The target was a purine nucleoside phosphorylase from Clostridiaceae: MKIKKLKEREFISKVDDNINIYFSTALNNINYKKDTIDGKENIKKLNELFNLQKIYYLNQTHSDIVIDATCEEFYGDKDGDSIITKNKNLAIGVFTADCVPVIIYDKEKLVVAAVHSGWKGTFNEIVKKTCFIMKDKYNCESLNIIIGPHIKSCCYEVSDELQQKFIEKFGEDVCNNRMLNLENCIKNELEKISFIKCIESVNVCTYCNSDLEMHSYRKLKEKAGRLFSFIFIK

The starting binder was a nanobody of 118 residues: QVQLQESGGGLVQPGGSLRLSCAASGFTFSGYTMSWVRQAPGEGREWVSSIPGSTGRTYYADSVKGRFTIARDNVKNTLYLLMDSLKSDDTAVYYCARPGDDPGDDSWGQGTQVTVSS

Folding the sequences together gives this model.
């Protein structure tokens, strides 16, 4: 993973052959909140910066709903929290400000996914669900998974009730003293799956990280901006 | 059963100081992060500051950094906001909040009015 700067924008990036992966930062207070004028302009700018035909994204509802965008040309405001495509030269992405963005791809089959996983999506195993859809529908046999910037267990305080629910389902290593580790929940559910080749994390906390500027809903509530995490096939 | 009761607001001149208090009951205060949030007339709520239950670490909105100090007394179950160098833009109702697990699950107090008027 590298830091890439394009004009006044900054991304954590990886290029793996024709697979292109980007996690935005909040450098220069750049914001991708889709319901704002600035956010819409910043999303549109990504088309120009990366020579994309289209950027697809969802109306995220913290669900476990997975949308396959392969057959649609103007997909954008459908409800869901995971999106899959085989289409080249268009991007799929998810918006976050503390929730876990997860990028999934198969290099041989050229199938990509972007997943928004907050505590509800994580509890309902949306990442695992997405992986199995890619396996079953597209015969993906070698998935690579990248976990992007999110609120990490150093900062993600939850209720006693939520801690108990997560420990019961995922084990004791996912929550300590009401500090929830969503990344460990995701890793634990995926480690047993034979067609997952690699799980990697950018290891950046959106709340307390001092090296890269981030947007955090836990910090700013309704005033928080959004990060955008996206993937495309060239 | 979560109860939060703010006090200490009032009328103050620009450049003045106020100390807000929030009495908490119905939960283990020392175990929770607490926040101050404010709402100016005709505007949405604005996060001001937060303090975790277990550490001395404090967090502030850019608009109040260097002027406001958040503090807590875990023996008295009381949250404080010390406001210095007050400006007319600080005029708002100030709420004590315990953040919830989801948006909209925050517990709120009744609020206390702060008015900064020349």
């Amino acid at each position: 993973m590298k830091i890439k700067k394009l004009k006044e924008r900054e991304f954590i990036s990886k290029v793996d052959d024709n697979i292109n992966i980007y996690f935005s930062t909040a450098l220069n207070n750049i914001n991708y909140k889709k319901d704002t004028i600035d956010g819409k302009e910043n999303i549109k700018k990504l088309n120009e910066l990366f020579n994309l035909q289209k950027i697809y994204y969802l109306n995220q509802t913290h669900s476990d709903i997975v949308i396959d965008a392969t057959c649609e040309e103007f997909y954008g405001d459908k409800d869901g929290d995971s999106i899959i495509t085989k289409n080249k030269n268009l991007a799929i992405g998810v918006f976050t400000a503390d929730c876990v963005p997860v990028i999934i791809y198969d290099k041989e089959k050229l199938v990509v996914a972007a997943v928004h996983s907050g505590w509800k999506g994580t509890f309902n195993e949306i990442v695992k669900k997405t992986c199995f859809i890619m396996k079953d529908k597209y015969n993906c046999e070698s998935l690579n998974i990248i976990i992007g910037p999110h609120i990490k267990s150093c900062c993600y305080e939850v209720s006693d009730e939520l801690q108990q629910k997560f420990i019961e389902k995922f084990g004791e290593d996912v929550c300590n003293n009401r500090m929830l580790n969503l990344e460990n929940c995701i890793k634990n559910e995926l480690e047993k799956i034979s067609f997952i080749k690699c799980i990697e994390s950018v290891n950046v906390c959106t709340y307390c990280n001092s090296d890269l500027e981030m947007h955090s809903y836990r910090k700013l509530k309704e005033k928080a901006g959004r990060l955008f995490s996206f993937i495309f096939i060239k | 059963q979560v109860q939060l009761q703010e006090s200490g607001g009032g009328l103050v001149q620009p450049g003045g100081s106020l100390r807000l208090s929030c009495a908490a009951s119905g939960f283990t205060f020392s175990g929770y992060t607490m926040s101050w949030v404010r709402q100016a007339p005709g505007e949405g709520r604005e996060w001001v500051s937060s303090i975790p239950g277990s550490t001395g670490r404090t967090y502030y909105a850019d608009s109040v950094k260097g002027r406001f100090t958040i503090a807590r007394d875990n023996v008295k179950n009381t949250l404080y906001l010390l406001m210095d160098s007050l400006k007319s833009d600080d005029t708002a109702v100030y709420y004590c909040a315990r953040p919830g697990d989801d948006p909209g699950d925050d517990s709120w107090g009744q609020g206390t009015q702060v008015t900064v008027s020349s």

The site on the target combined loops and helices, including Trp119 and Lys120, the stretch from Cys154 to Leu162, Asn177 to Met179, Tyr207 and Cys208, and a largely basic segment from Tyr217 to Lys223. Numbering is sequential along each chain, and every residue named here with a number above 118 belongs to the target. All structures and outcomes were computed, and none was measured. Each candidate made one substitution in the reference, the best design up to that point.

## Candidate 1: D106F

Asp106, in the binder's CDR3, formed a salt bridge with the target's Lys221. With phenylalanine there, the candidate came out behind in the prediction. No reliable pose emerged, so loss of the charge pair was only a possible cause.

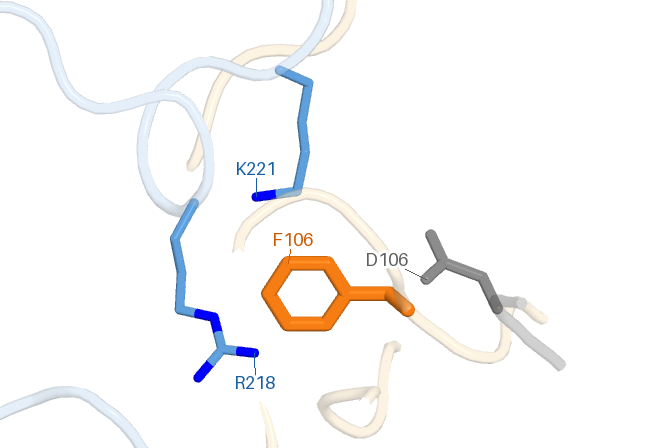
D106F is shown with the old side chain in gray, the new one in orange, and target residues Arg218 and Lys221 in blue. These views use one predicted model apiece and draw its polar contacts as dashes; a bond that most other predictions lack is treated as absent in the text.

## Candidate 2: T33W

Thr33 in CDR1 hydrogen-bonded to the target's Glu157 through both backbone and side chain. The tryptophan variant was predicted to bind worse. Its placement was uncertain, but a bulky ring probably could not stand in for the small hydroxyl group.

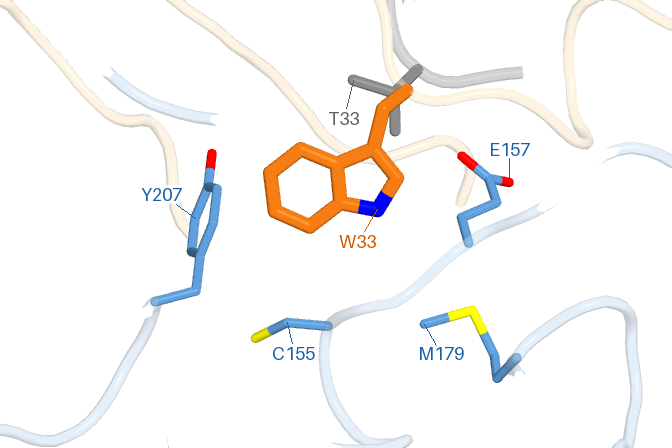
T33W is shown with target residues Cys155, Glu157, Met179 and Tyr207.

## Candidate 3: P103D

Pro103 in CDR3 rested against the target's Tyr217. Aspartate put the candidate behind in the prediction, with no dependable model of the complex. The substitution may have cost both a nonpolar contact and the loop stiffness that proline provides.

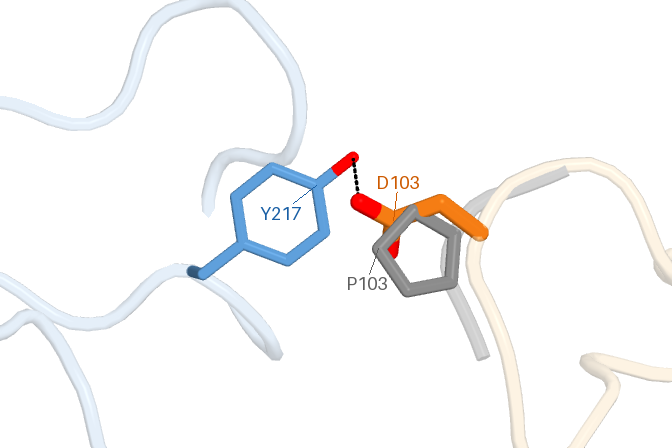
P103D is shown beside the target's Tyr217.

## Candidate 4: P52L

Pro52 in CDR2 had no consistent contact with the target. The leucine variant was predicted to bind better and became the reference. Leu52 lay against Tyr207, while the binder's Ser54 reached Met179 and its Tyr59 reached Cys208. The added packing apparently outweighed a lost salt bridge between framework Glu46 and Lys223.

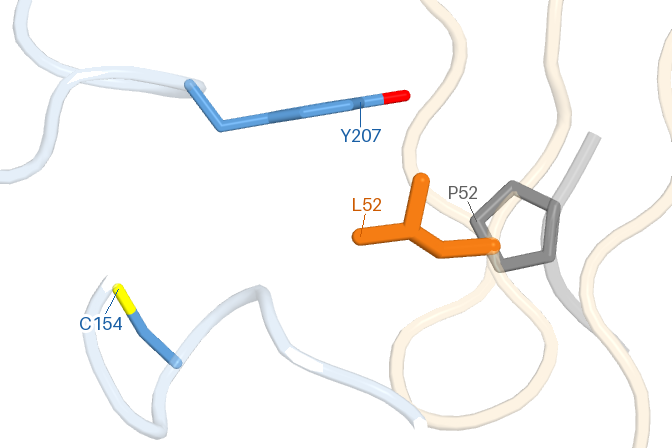
P52L is shown with target residues Cys154 and Tyr207.

## Candidate 5: F29V

Phe29 in CDR1 made no lasting contact with the target. Valine came out ahead in the prediction and was carried forward. It found no target partner either, although the binder's Leu52 now touched Cys155. The contacts offered little explanation, and the effect may have been indirect.

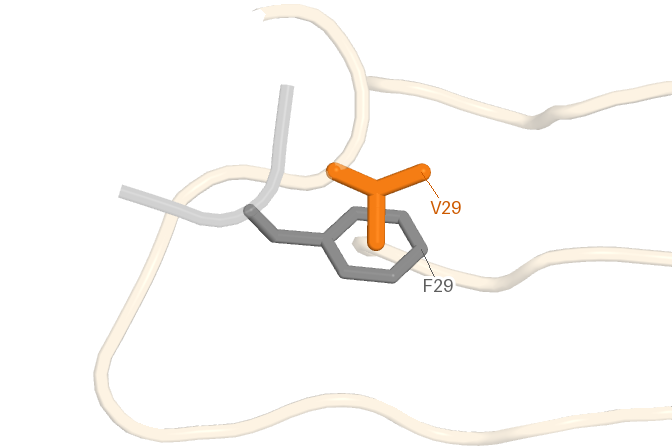
F29V is shown with no target residue near enough to draw.

## Candidate 6: P99D

In the reference, Pro99 of CDR3 leaned on the target's Arg218. With aspartate, the candidate was predicted to bind far better and became the new reference. Asp99 kept that contact and formed salt bridges with Arg218 and Lys221, suggesting that a carboxylate suited this basic patch. In CDR2, Gly53 and Ser54 gained hydrogen bonds to Glu157, which may also have helped, although some packing against Arg178, Cys155 and Met179 disappeared.

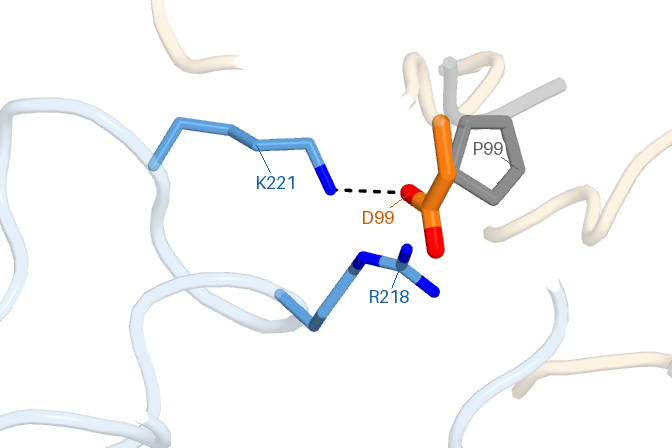
P99D is shown with target residues Arg218 and Lys221.

## Candidate 7: D106F

The binder's Asp106 now touched Lys221 without forming a salt bridge. Phenylalanine came out ahead in the prediction and was retained. Its ring packed against Tyr217 and Lys221, and among other gains the binder's Arg57 hydrogen-bonded to the backbone of Cys154.

The same substitution had fallen behind in candidate 1. Plausibly, Asp99 had since taken over the pairing with Lys221, freeing position 106 for nonpolar contact. The value of a substitution thus depended on its background.

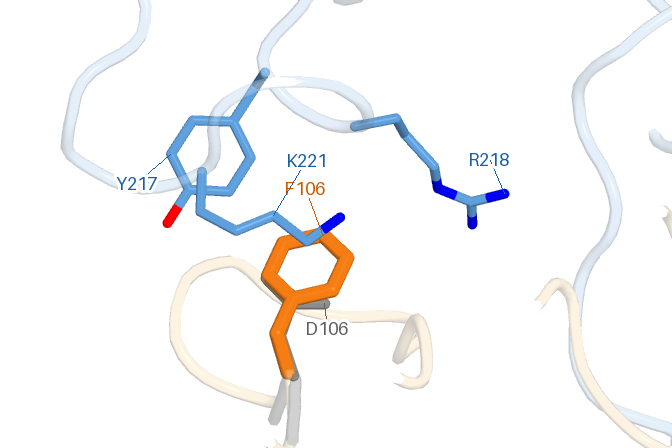
D106F is shown with target residues Tyr217, Arg218 and Lys221.

## Candidate 8: D101M

Asp101 in CDR3 hydrogen-bonded to the side chain and backbone of Ser159, touched Leu162, and bonded to Trp119 through its own backbone. Methionine left the candidate far behind in the prediction. Met101 lay against Glu157 and Val158 instead, and those hydrogen bonds were gone. Nonpolar contact seemed a poor replacement for a carboxylate matched to its donors.

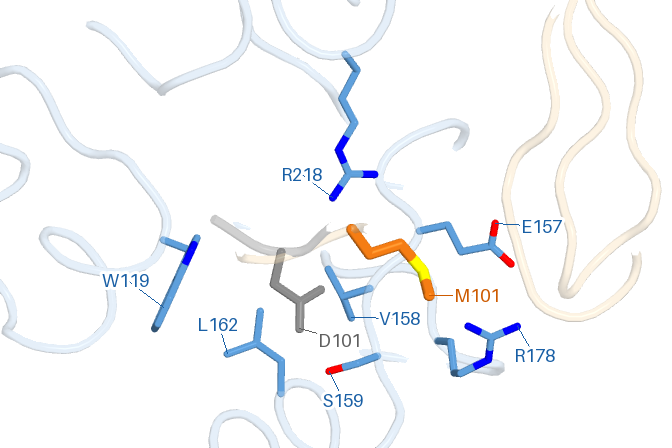
D101M is shown with target residues including Trp119, Glu157, Val158, Ser159 and Leu162.

## Candidate 9: Y59L

Tyr59 in CDR2 hydrogen-bonded to the backbone of Cys154 and contacted Cys155, Tyr207 and Cys208. The leucine variant was predicted to bind better and replaced the reference. Leu59 kept only the packing against Tyr207 and Cys208, and the binder's Leu52 and Asp101 also lost some packing. These losses did not explain the gain, though a smaller hydrophobic group may have fitted more easily.

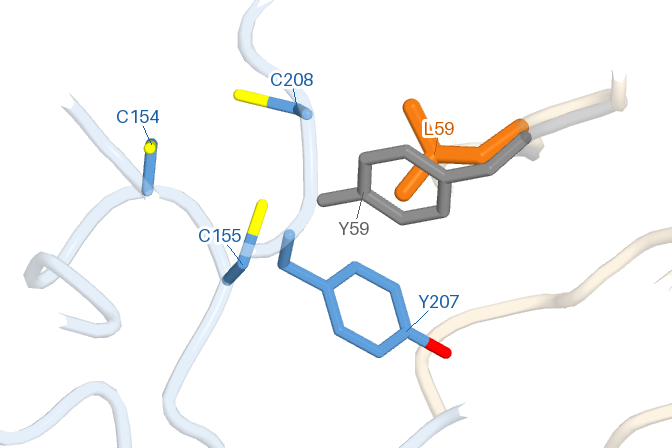
Y59L is shown with target residues Cys154, Cys155, Tyr207 and Cys208.

## Candidate 10: S50Y

Ser50 in CDR2 touched the target's Tyr207 and hydrogen-bonded to it. Tyrosine came out behind in the prediction. Tyr50 packed against Cys155 and Tyr207 but lacked the hydrogen bond, while framework Trp47 gained one to Tyr207. Despite the added contacts, the position appeared to suit a small polar residue.

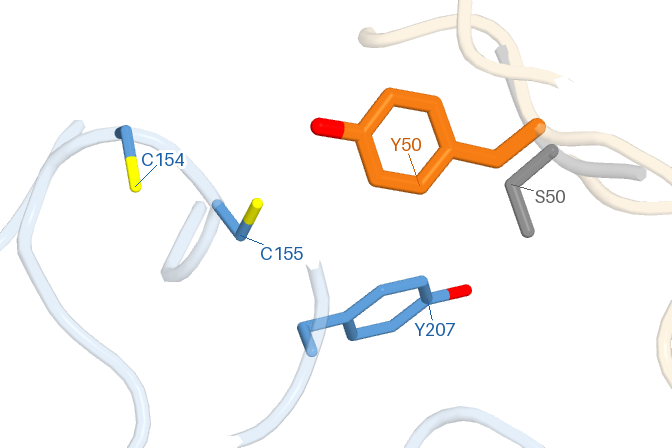
S50Y is shown with target residues Cys154, Cys155 and Tyr207.

## Candidate 11: S50K

Lysine next replaced the same serine, the hydrogen-bond partner of Tyr207. This candidate was predicted to bind far worse. Lys50 still touched Tyr207 but bonded to the backbone of Arg218, bringing its positive charge near Lys221. Repulsion probably added to the costs it shared with tyrosine, namely greater bulk and loss of the serine's bond.

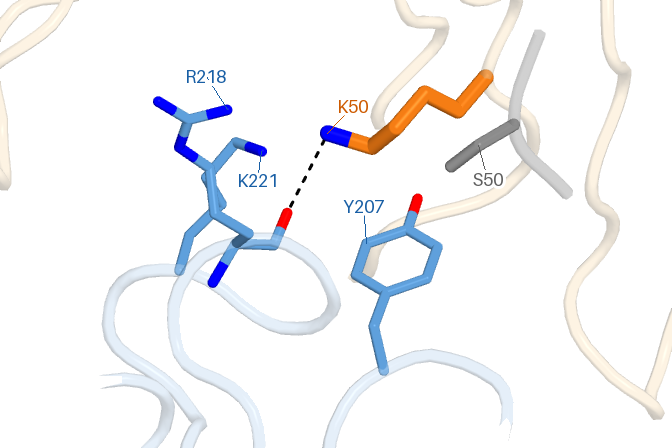
S50K is shown with target residues Tyr207, Arg218 and Lys221.

## Candidate 12: S30Q

Ser30 in CDR1 only grazed the target's Arg178. Glutamine came out about level in the prediction, and the reference stayed. Gln30 hydrogen-bonded to Arg178 through its backbone, so the side chain probably mattered little.

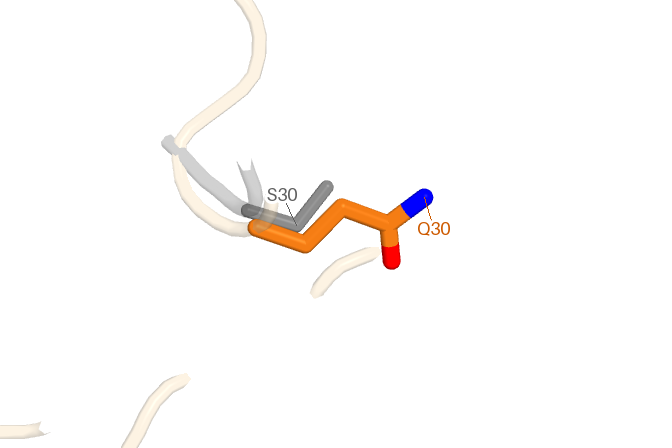
S30Q is shown without target residues, none being close enough.

## Candidate 13: T55S

Thr55 in CDR2 made glancing contact with Asn177 and Met179. Serine left predicted binding essentially unchanged and was not adopted. Ser55 had no stable partner on the target, consistent with a peripheral position where a methyl group contributed little.

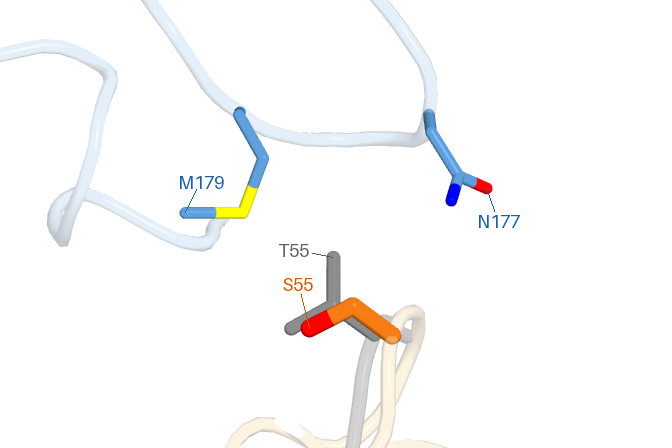
T55S is shown with target residues Asn177 and Met179.

## Candidate 14: G53H

Gly53 in CDR2 formed a backbone hydrogen bond with Glu157. With histidine, the candidate fell far behind in the prediction. His53 touched Glu157 and Asn177 and bonded to the latter's backbone, but the original bond vanished. Framework Arg45 also lost its contacts with Leu220 and Glu222, suggesting that making room for a side chain had shifted the binder.

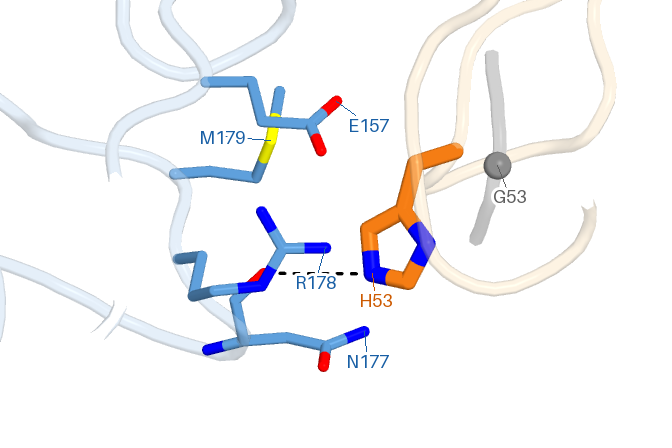
G53H is shown with the old binder laid onto the new pose, near target residues Glu157, Asn177, Arg178 and Met179.

## Candidate 15: T33Y

The binder's Thr33 still held Glu157 through backbone and side-chain hydrogen bonds. The tyrosine variant was predicted to bind far worse and could not be placed with confidence. As with tryptophan, a large aromatic group probably disrupted this close polar pairing.

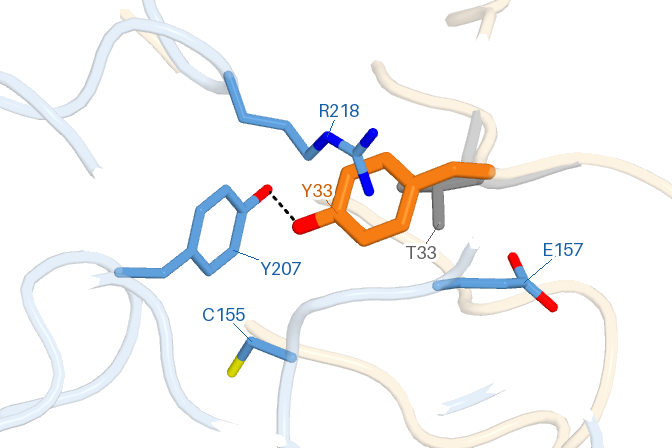
T33Y is shown with target residues Cys155, Glu157, Tyr207 and Arg218.

## Candidate 16: D99E

The binder's Asp99 paired with both Arg218 and Lys221. Glutamate, longer by one methylene group, came out far behind in the prediction. Glu99 kept the salt bridge to Arg218 and hydrogen-bonded to Tyr207, but lost Lys221, while framework Arg45 lost Leu220. The position of the charge therefore seemed to matter as well as its sign.

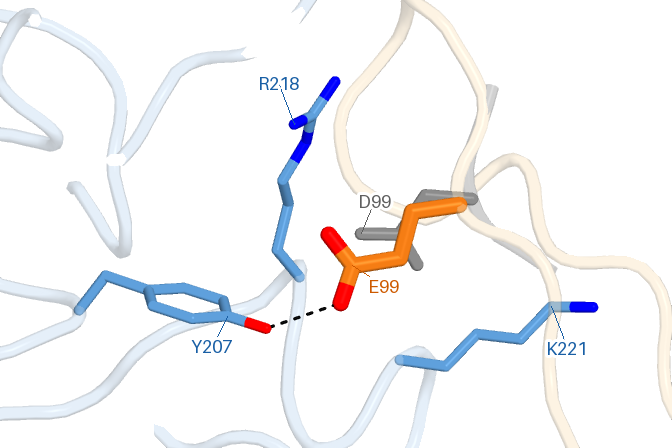
D99E is shown with target residues Tyr207, Arg218 and Lys221.

## The resulting design

The best design was candidate 9, carrying F29V/P52L/Y59L/P99D/D106F. It was predicted to bind far better than the starting nanobody, and its interface was modelled with confidence.

Its sequence was: QVQLQESGGGLVQPGGSLRLSCAASGFTVSGYTMSWVRQAPGEGREWVSSILGSTGRTLYADSVKGRFTIARDNVKNTLYLLMDSLKSDDTAVYYCARDGDDPGDFSWGQGTQVTVSS

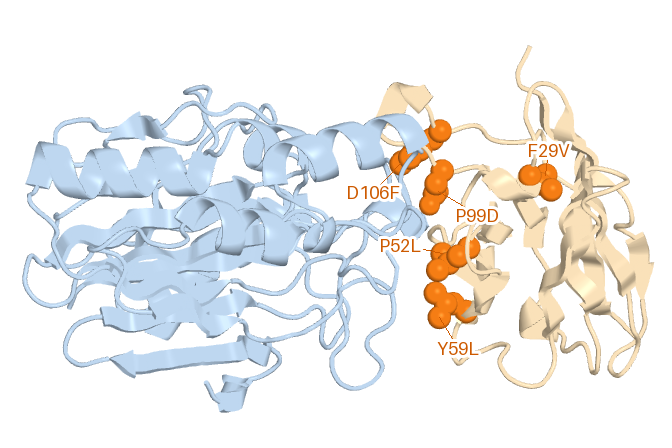
The final complex is shown with the target in pale blue, the binder in pale orange, and the side chains changed from the start as orange spheres.

For this target, the predictions favored a short acidic side chain at binder position 99, reaching both Arg218 and Lys221. With that in place, they favored phenylalanine at 106, which joined Pro103 against Tyr217. Asp101 supplied hydrogen bonds to Ser159, and Asp102, never varied, engaged Trp119 and Lys120. Framework Arg45, Trp47 and Trp108, also untested, contacted the basic segment.

Around the target's Glu157 and Tyr207, the predictions favored small hydrogen-bonding residues, namely Thr33, Gly53 and Ser50. They also preferred leucine at 59, against Tyr207 and Cys208, along with Leu52 and Val29, although these last two had no steady target contact in the final model. Positions 30 and 55 tolerated the changes tried. The predictions disfavored bulk at 33, 50 and 53, positive charge near Lys221, aspartate at 103, methionine at 101, and a longer acid at 99.